User: The target is a DUF3572 domain-containing protein from Aureimonas ureilytica. Where does this antibody Fv sit on it?

Target: MRDRKTRSGKDAETIGIEALSFLASDQDLMQRFLDVTGIEADEVRTLVSHQSFFVGVLDFISAHEPTLMTFCGFAALQPDEVSNARRKLDAGW

Starting design: VH: EVQLVQSGAEVKKPGESLRISCKGSGYTFSRYAIEWVRQMPGKGLEWMGDIALSSSEITYSPSFQGHVTISADKSISTAYLQWSSLKASDTAMYYCARIDINLIIQLAYWGQGTLVTVSS VL: DIVMTQTPLSLPVTPGEPASISCKSSQSLYHSNLRLDSLTWYLQKPGQSPQLLIYWVSNRASGVPDRFSGSGSGTDFTLKISRVEAEDVGVYYCQNMDPDTITFGQGTKLEIK

A model of the two together, with the target as the first chain:
Amino acid sequence: MRDRKTRSGKDAETIGIEALSFLASDQDLMQRFLDVTGIEADEVRTLVSHQSFFVGVLDFISAHEPTLMTFCGFAALQPDEVSNARRKLDAGW
Amino acid sequence: EVQLVQSGAEVKKPGESLRISCKGSGYTFSRYAIEWVRQMPGKGLEWMGDIALSSSEITYSPSFQGHVTISADKSISTAYLQWSSLKASDTAMYYCARIDINLIIQLAYWGQGTLVTVSS
Amino acid sequence: DIVMTQTPLSLPVTPGEPASISCKSSQSLYHSNLRLDSLTWYLQKPGQSPQLLIYWVSNRASGVPDRFSGSGSGTDFTLKISRVEAEDVGVYYCQNMDPDTITFGQGTKLEIK
């Protein structure tokens, strides 16, 4: 069995990608993300090339504590790993 | 439920013009791109291009650039594929398709197809 | 342009036996920002529109039986059917998608012998 410690060991980019997968697993959550951010669905194909898109995903998830805790369960993360990933992706925020 | 409903089959002669349609329902039409795909008789699928409805930006496959016109009327949730002068080689089934955002960029919704027959 | 090459183009199969379809791309389909290969499989049953079968190499679309599996990376991808059933008849297409273009393979016609 491959070991993942209590800290995930995941880098910030992986956490961002998993956060997008998490949104995609729930139609209501994805729709709310698009509505809150003003992102159109036909823009997503281009936006995934930019780290700022993933910062937006993490910000949306983190803004609602129950959503954040559900994501942490989905991705096997602690909440502080999410905030750390967000800072690293924002690069000099 | 997302649905893409296309206009009916067409029988045309070479040199005639034609516009076929794809009407989207069950979602906010202006937030998604509509993709057009050709399937010639007995052949495979060929991407023709798309229109990003949020911006009205149109992208054509190089093979179709200058041969068809893609457009839309957002007020009636309809995308169009148009020829100014049909050729016999335009005989094909034409599909419209849309992504499922929950699969990110994968085409999960397809229209029923519009058969276009161009013959003398 | 990326060229998607499928083999075989015709695949007669006895019901209950396995089937395997290869898709090779002229360039890597790996998206470094997503850490995913953008390879999709469709099935077009006779007289029907294409239907999504497998997305992101190995994820089954809703309602797709687990006898279908996808694998591969980079330029080499495979669709497998562990035990072919009569309802699996049709043409299978691989497809890549990048920000500007979509490209399909030529198709593999699966038929029951």

Advisor: The site is mostly helical, with hydrophobic residues such as Met30, Val44 and Val48 and charged ones such as Asp35, Glu40, Asp42 and Arg45. All structures and outcomes here are computed predictions, untested by experiment. Antibody residues carry HC or LC for heavy or light chain and are numbered sequentially along each; unprefixed residues are the target's.

User: HC Ala33 only grazes Asp42. What does HC A33Y do?

Advisor: It ranks far lower than the starting design. No reliable complex is predicted, perhaps because the ring needs more room than this position offers.

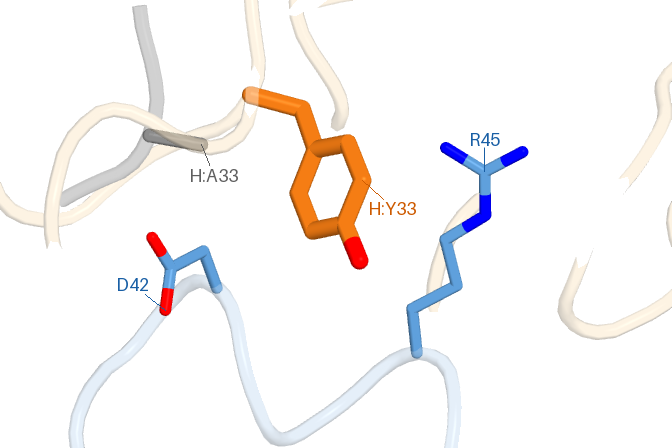
HC A33Y near Asp42 and Arg45, with the old side chain gray, the new one orange and target residues blue. The close-ups each come from a single predicted structure, whose polar contacts are dashed; only those that persist from model to model count as bonds in the text.

User: What about HC Y32N/L53N with LC D98E? HC Tyr32 rests against Ala41, the HC Leu53 backbone hydrogen-bonds to Asp42, and LC Asp98 brushes Arg45.

Advisor: The modelled interaction gets much stronger, making this the current lead. HC Asn32 only skims Ala41 and Asp42, HC Asn53 keeps the backbone bond, and the LC Glu98 backbone bonds to Arg45. Elsewhere, HC Asn102 reaches Met30, LC Leu34 reaches Phe54, and LC Arg35 reaches Glu13. Removing the ring may let the loops settle better, but no mutation is isolated.

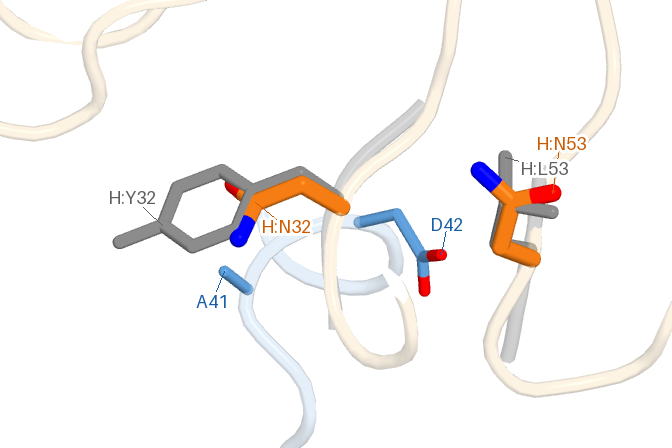
HC Y32N/L53N beside Ala41 and Asp42.

User: HC Ile105 lies against Val44 and Arg45. How does HC I105T fare?

Advisor: It is expected to reduce affinity sharply, and no dependable pose emerges. Threonine is also branched but smaller and polar, so hydrophobic bulk probably matters here.

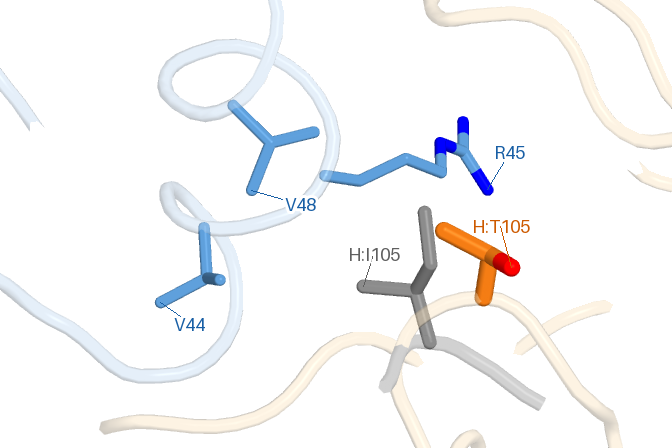
HC I105T with Val44, Arg45 and Val48.

User: And HC N53L with LC N33Q/E98D? The HC Asn53 and LC Glu98 backbones bond to Asp42 and Arg45 respectively, while LC Asn33 touches Ser49 and bonds to its backbone.

Advisor: This candidate ranks higher and becomes the current lead. Both restored starting residues keep those backbone bonds. LC Gln33 touches Ser49 without the hydrogen bond, HC Ile105 gains Val48, LC His31 gains Ser49, and LC Ile102 leaves Arg45. Glutamine may seat the loop better, though the reversions could contribute. Only HC Y32N and LC N33Q now differ from the start.

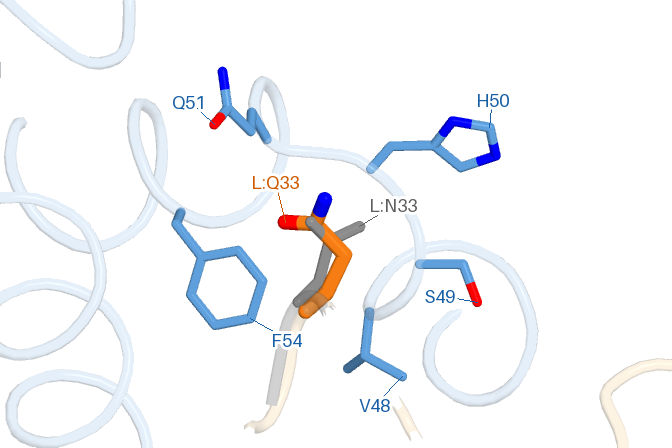
LC N33Q with Val48, Ser49 and Gln51.

User: HC Asn32 skims Ala41 and Asp42, HC Ala33 grazes Asp42, and LC Gln33 touches Ser49. What follows from HC N32Q/A33N with LC Q33D?

Advisor: The modelled interaction gets much weaker, with no trustworthy placement. Crowding near Asp42 or the added negative charge could be responsible.

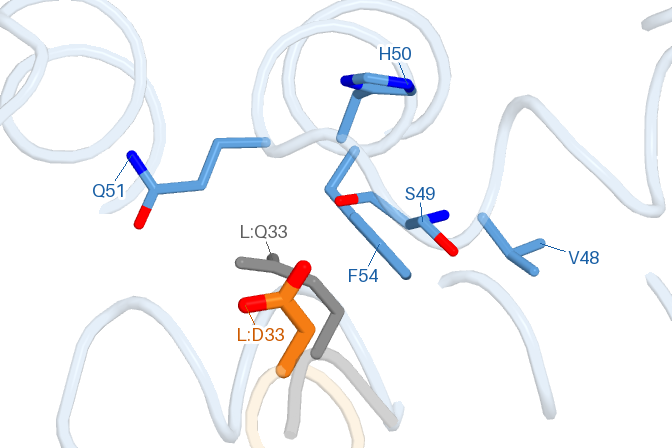
LC Q33D overlaid on the earlier pose, near Val48, Ser49 and Gln51.

User: Consider HC L53Y with LC L34D/M97R. The HC Leu53 backbone bonds to Asp42, LC Leu34 covers Val48 and Phe54, and LC Met97 lies along Arg45.

Advisor: It ranks far lower and yields no convincing complex. Plausibly, aspartate suits the hydrophobic patch poorly and the new arginine repels Arg45.

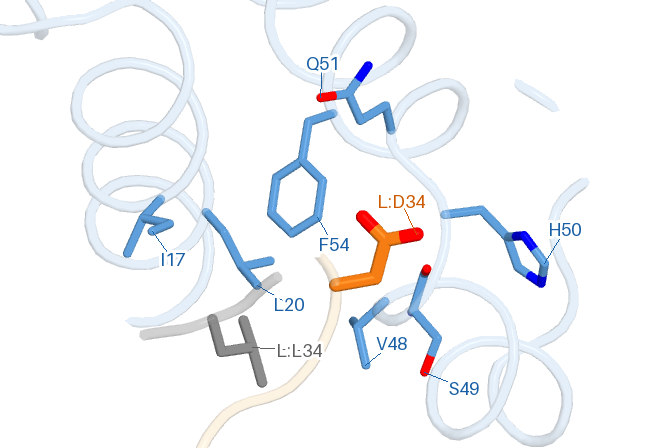
LC L34D overlaid on the earlier pose, near Ile17, Leu20, Val48 and Phe54.

User: How about HC I101M with LC H31I/R35K? HC Ile101 contacts Met30, Leu34, Ala41 and Val44. LC His31 touches Val48 and bonds to Ser49. LC Arg35 pairs with Asp11 and Glu13, bonds to Thr14 and touches Ile17.

Advisor: These mutations are expected to reduce affinity greatly, and the pose is unresolved. Isoleucine cannot make histidine's side-chain hydrogen bond, lysine has fewer bonding options than arginine, and methionine changes the packing shape. Any of these might matter.

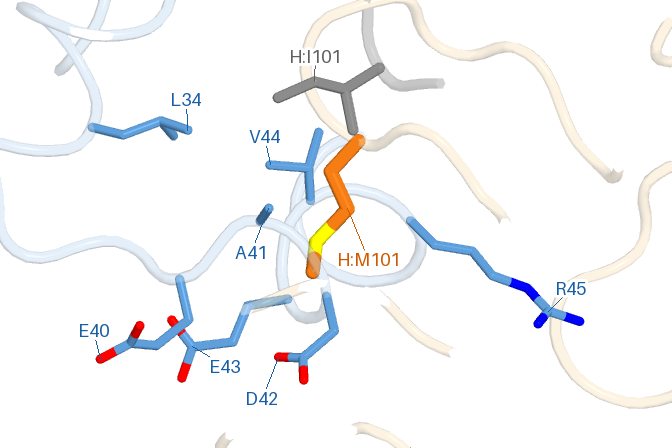
HC I101M overlaid on the earlier pose, near Leu34, Ala41 and Val44.

User: What of HC I101V/N102Q with LC Q33R? HC Ile101 occupies that same patch, HC Asn102 bonds to the Ala24 backbone and touches Gln27 and Met30, and LC Gln33 meets Ser49.

Advisor: This candidate ranks lower. HC Val101 retains Met30 and Val44 but loses Leu34 and Ala41, while HC Gln102 preserves its predecessor's contacts. LC Arg33 spreads over Val48, Ser49, Gln51 and Phe54, bonding to Gln51. However, HC Ile105 leaves Val48, and the LC Thr101 backbone releases Arg45. The losses may outweigh the arginine's gains.

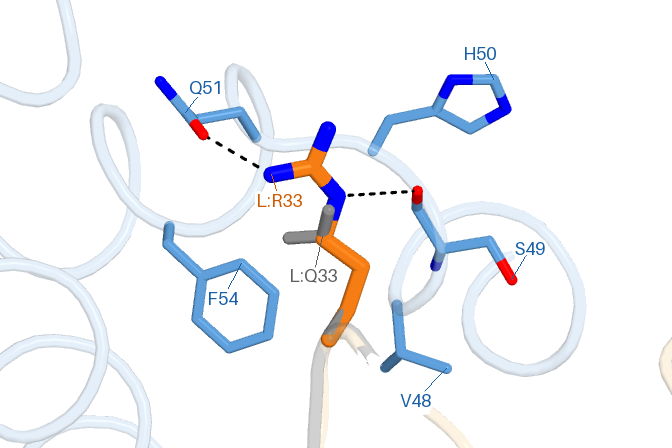
LC Q33R with Val48, Ser49, Gln51 and Phe54.

User: Take HC I105P with LC L34Y/P99L. HC Ile105 contacts Val44, Arg45 and Val48, LC Leu34 covers Val48 and Phe54, and the LC Pro99 backbone bonds to Arg45.

Advisor: The modelled interaction gets far weaker, without a credible pose. Adding proline to one loop and removing it from another could reshape both, and tyrosine may be too large.

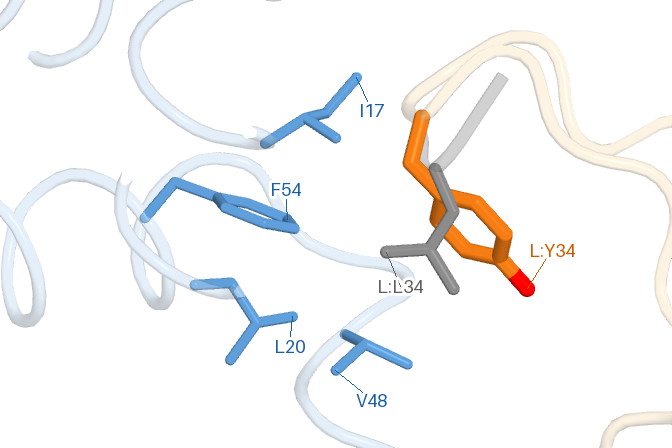
LC L34Y overlaid on the earlier pose, near Ile17, Leu20, Val48 and Phe54.

User: And HC N102R/I105W with LC P99L? HC Asn102 meets Ala24, Gln27 and Met30, while HC Ile105 and LC Pro99 both engage Arg45.

Advisor: It ranks far below the current lead, and its contacts cannot be assigned reliably. All the replacements are larger, suggesting crowding.

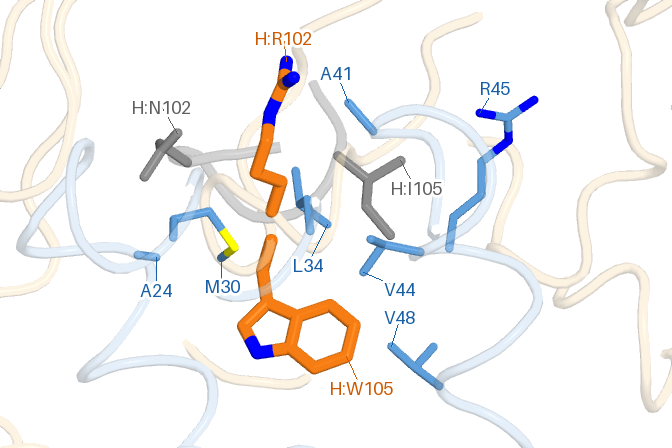
HC N102R/I105W with Ala24, Met30, Val44, Arg45 and Val48.

User: What happens with HC I101A and LC H31N/D98G? HC Ile101 sits on the Met30 patch, LC His31 meets Val48 and Ser49, and the LC Asp98 backbone bonds to Arg45.

Advisor: A large reduction in affinity is expected, with no clear bound arrangement. Alanine removes hydrophobic surface, asparagine may miss Ser49, and glycine may loosen its loop.

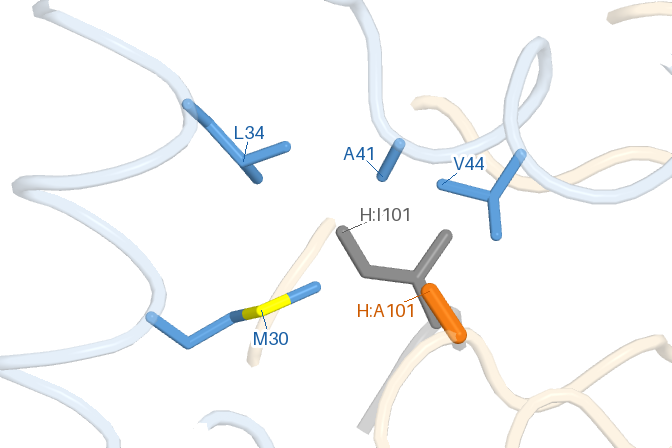
HC I101A with Met30, Leu34, Ala41 and Val44.

User: LC Gln33 rests on Ser49. What does LC Q33H do alone?

Advisor: It ranks far lower. Histidine bonds to the Ser49 backbone and touches Ser49 and Gln51, and HC Ile104 gains Leu20. Meanwhile, HC Ile105 loses Val48 and LC Thr101 loses its bond to Arg45. The interface may shift unfavorably, but these contacts do not explain so large a drop.

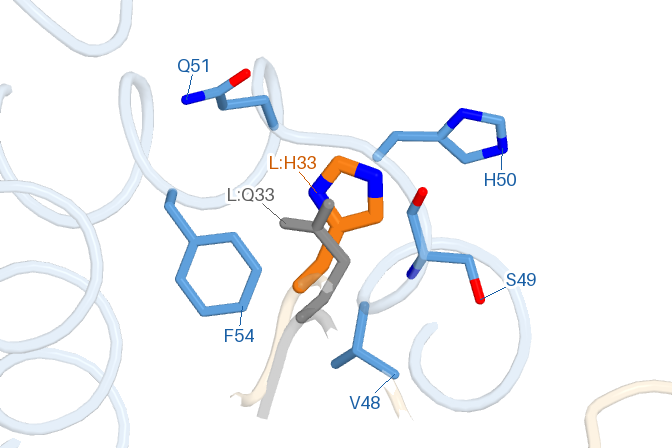
LC Q33H with Val48, Ser49 and Gln51.

User: HC Asp50 forms a salt bridge with Arg45, which also bonds to the LC Asp98 and LC Pro99 backbones. How does HC D50G with LC D98V/P99Y compare?

Advisor: The modelled interaction gets much weaker. HC Gly50 and LC Val98 make no lasting target contact, although LC Tyr99 keeps the backbone bond and HC Arg31 adds packing against Glu40. Depriving Arg45 of polar partners is the likely cost.

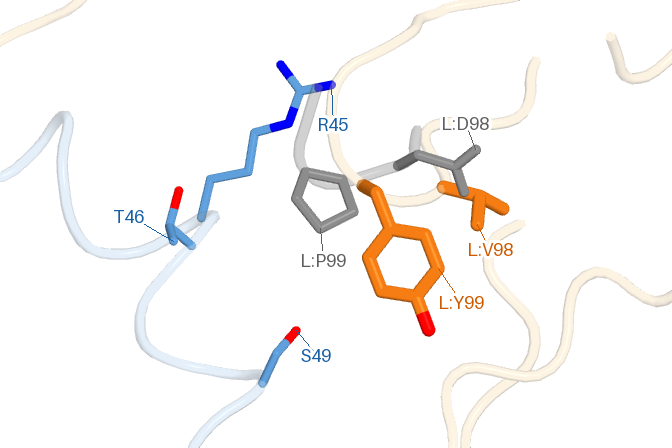
LC D98V/P99Y with Arg45, Thr46 and Ser49.

User: LC Leu36 has no persistent contact with the target. What about LC L36K?

Advisor: It is expected to enhance affinity and joins the current lead. Lysine makes no persistent contact either, so contacts do not explain the gain. An effect on loop shape or long-range electrostatics is possible.

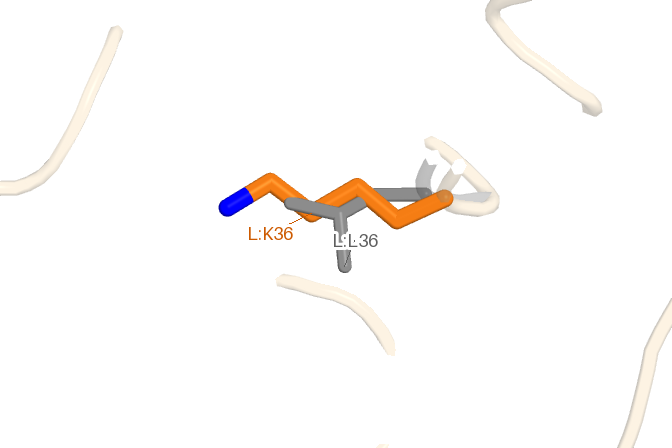
LC L36K, with no target residue close enough to draw.

User: How does HC S54N/I101P with LC D98N fare? HC Ser54 touches Glu40 and bonds to Asp42 through backbone and side chain. HC Ile101 contacts Met30, Ala41 and Val44, and the LC Asp98 backbone bonds to Arg45.

Advisor: This candidate ranks far lower, leaving the pose uncertain. Proline may distort its loop, and asparagine may not reproduce serine's close fit to Asp42.

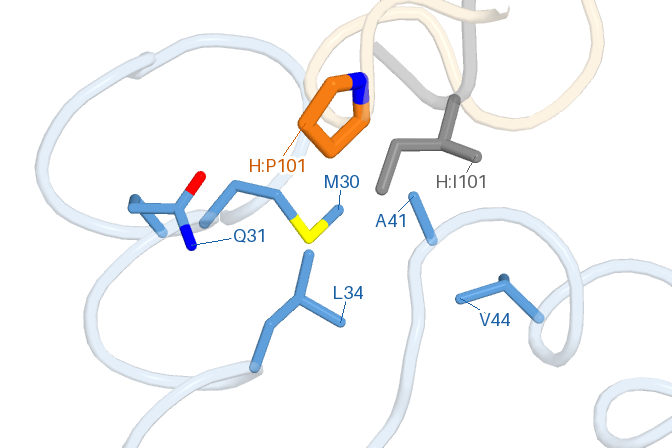
HC I101P with Met30, Leu34, Ala41 and Val44.

User: And HC R31Q/I105A with LC D98L? HC Arg31 forms salt bridges with Asp35 and Glu40 and bonds to the Ile39, Ala41 and Asp42 backbones. HC Ile105 touches Arg45 and Val48, and the LC Asp98 backbone bonds to Arg45.

Advisor: Together they are expected to reduce affinity substantially. HC Gln31 keeps only the backbone bonds to Ala41 and Asp42, HC Ala105 keeps only Arg45, and LC Leu98 hardly reaches it. Arg45 also loses its HC Glu35 salt bridge and LC Thr101 bond, though HC Ile104 gains Leu20. Lost charge pairing and packing probably both contribute.

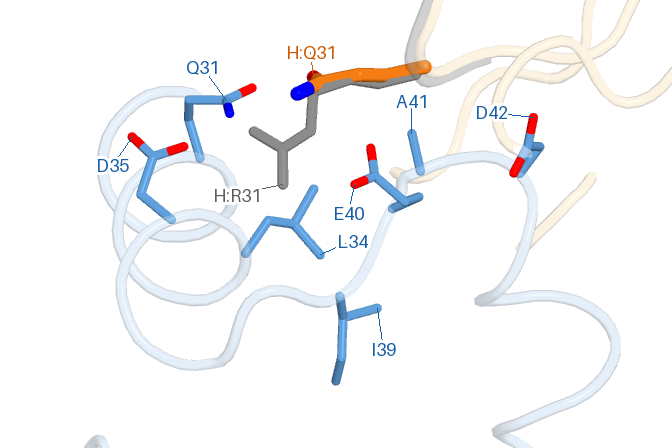
HC R31Q with Asp35, Ile39, Glu40, Ala41 and Asp42.

User: What does HC I101A do alone, where isoleucine contacts Met30, Ala41 and Val44?

Advisor: The modelled interaction gets far weaker. Alanine merely brushes Met30 and Ala41. HC Ile104 gains Leu20, but HC Ile105 loses Val48 and LC Thr101 releases Arg45. Filling this hydrophobic patch appears important in itself.

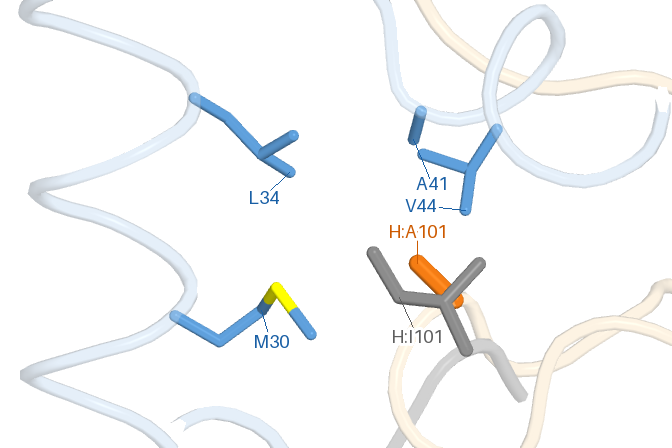
HC I101A beside Met30, Leu34, Ala41 and Val44.

User: Which design ranks highest overall?

Advisor: The one carrying HC Y32N and LC N33Q/L36K, which ranks far higher than the start and has a confidently predicted interface.

Final design: VH: EVQLVQSGAEVKKPGESLRISCKGSGYTFSRNAIEWVRQMPGKGLEWMGDIALSSSEITYSPSFQGHVTISADKSISTAYLQWSSLKASDTAMYYCARIDINLIIQLAYWGQGTLVTVSS VL: DIVMTQTPLSLPVTPGEPASISCKSSQSLYHSQLRKDSLTWYLQKPGQSPQLLIYWVSNRASGVPDRFSGSGSGTDFTLKISRVEAEDVGVYYCQNMDPDTITFGQGTKLEIK

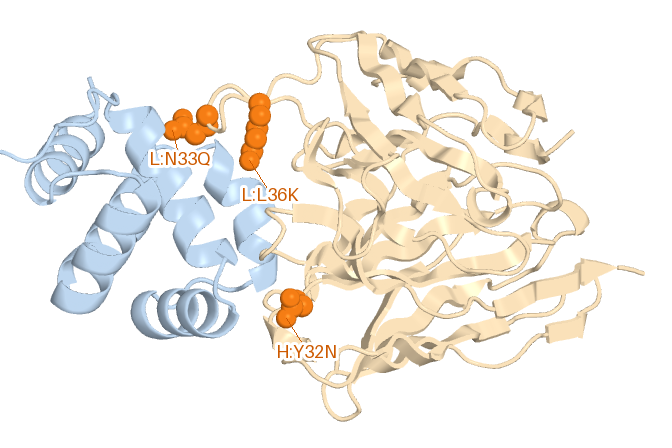
The final complex, with the target pale blue, the binder pale orange and side chains that differ from the start as orange spheres.

User: What does this target want from a binder?

Advisor: The predictions favor branched hydrophobic side chains: HC Ile101 against Met30, Ala41 and Val44, HC Ile105 against Arg45 and Val48, and LC Leu34 against Val48 and Phe54. Single mutations support the two isoleucines most directly.

They also favor surrounding Arg45 with acidic HC Glu35 and HC Asp50 and the backbones of LC Asp98, LC Pro99 and LC Thr101. HC Arg31 and LC Arg35 pair with the target's acidic patches, while HC Ser54, HC Asn102 and LC His31 supply hydrogen bonds. Nearby, the preferred combination is HC Asn32, a small HC Ala33, LC Gln33 and LC Lys36.

The predictions argue against shrinking the isoleucines, or placing tyrosine at HC 33 or histidine at LC 33. Less directly, they disfavor removing salt bridges, putting charge on hydrophobic patches and adding proline at HC 101 or HC 105.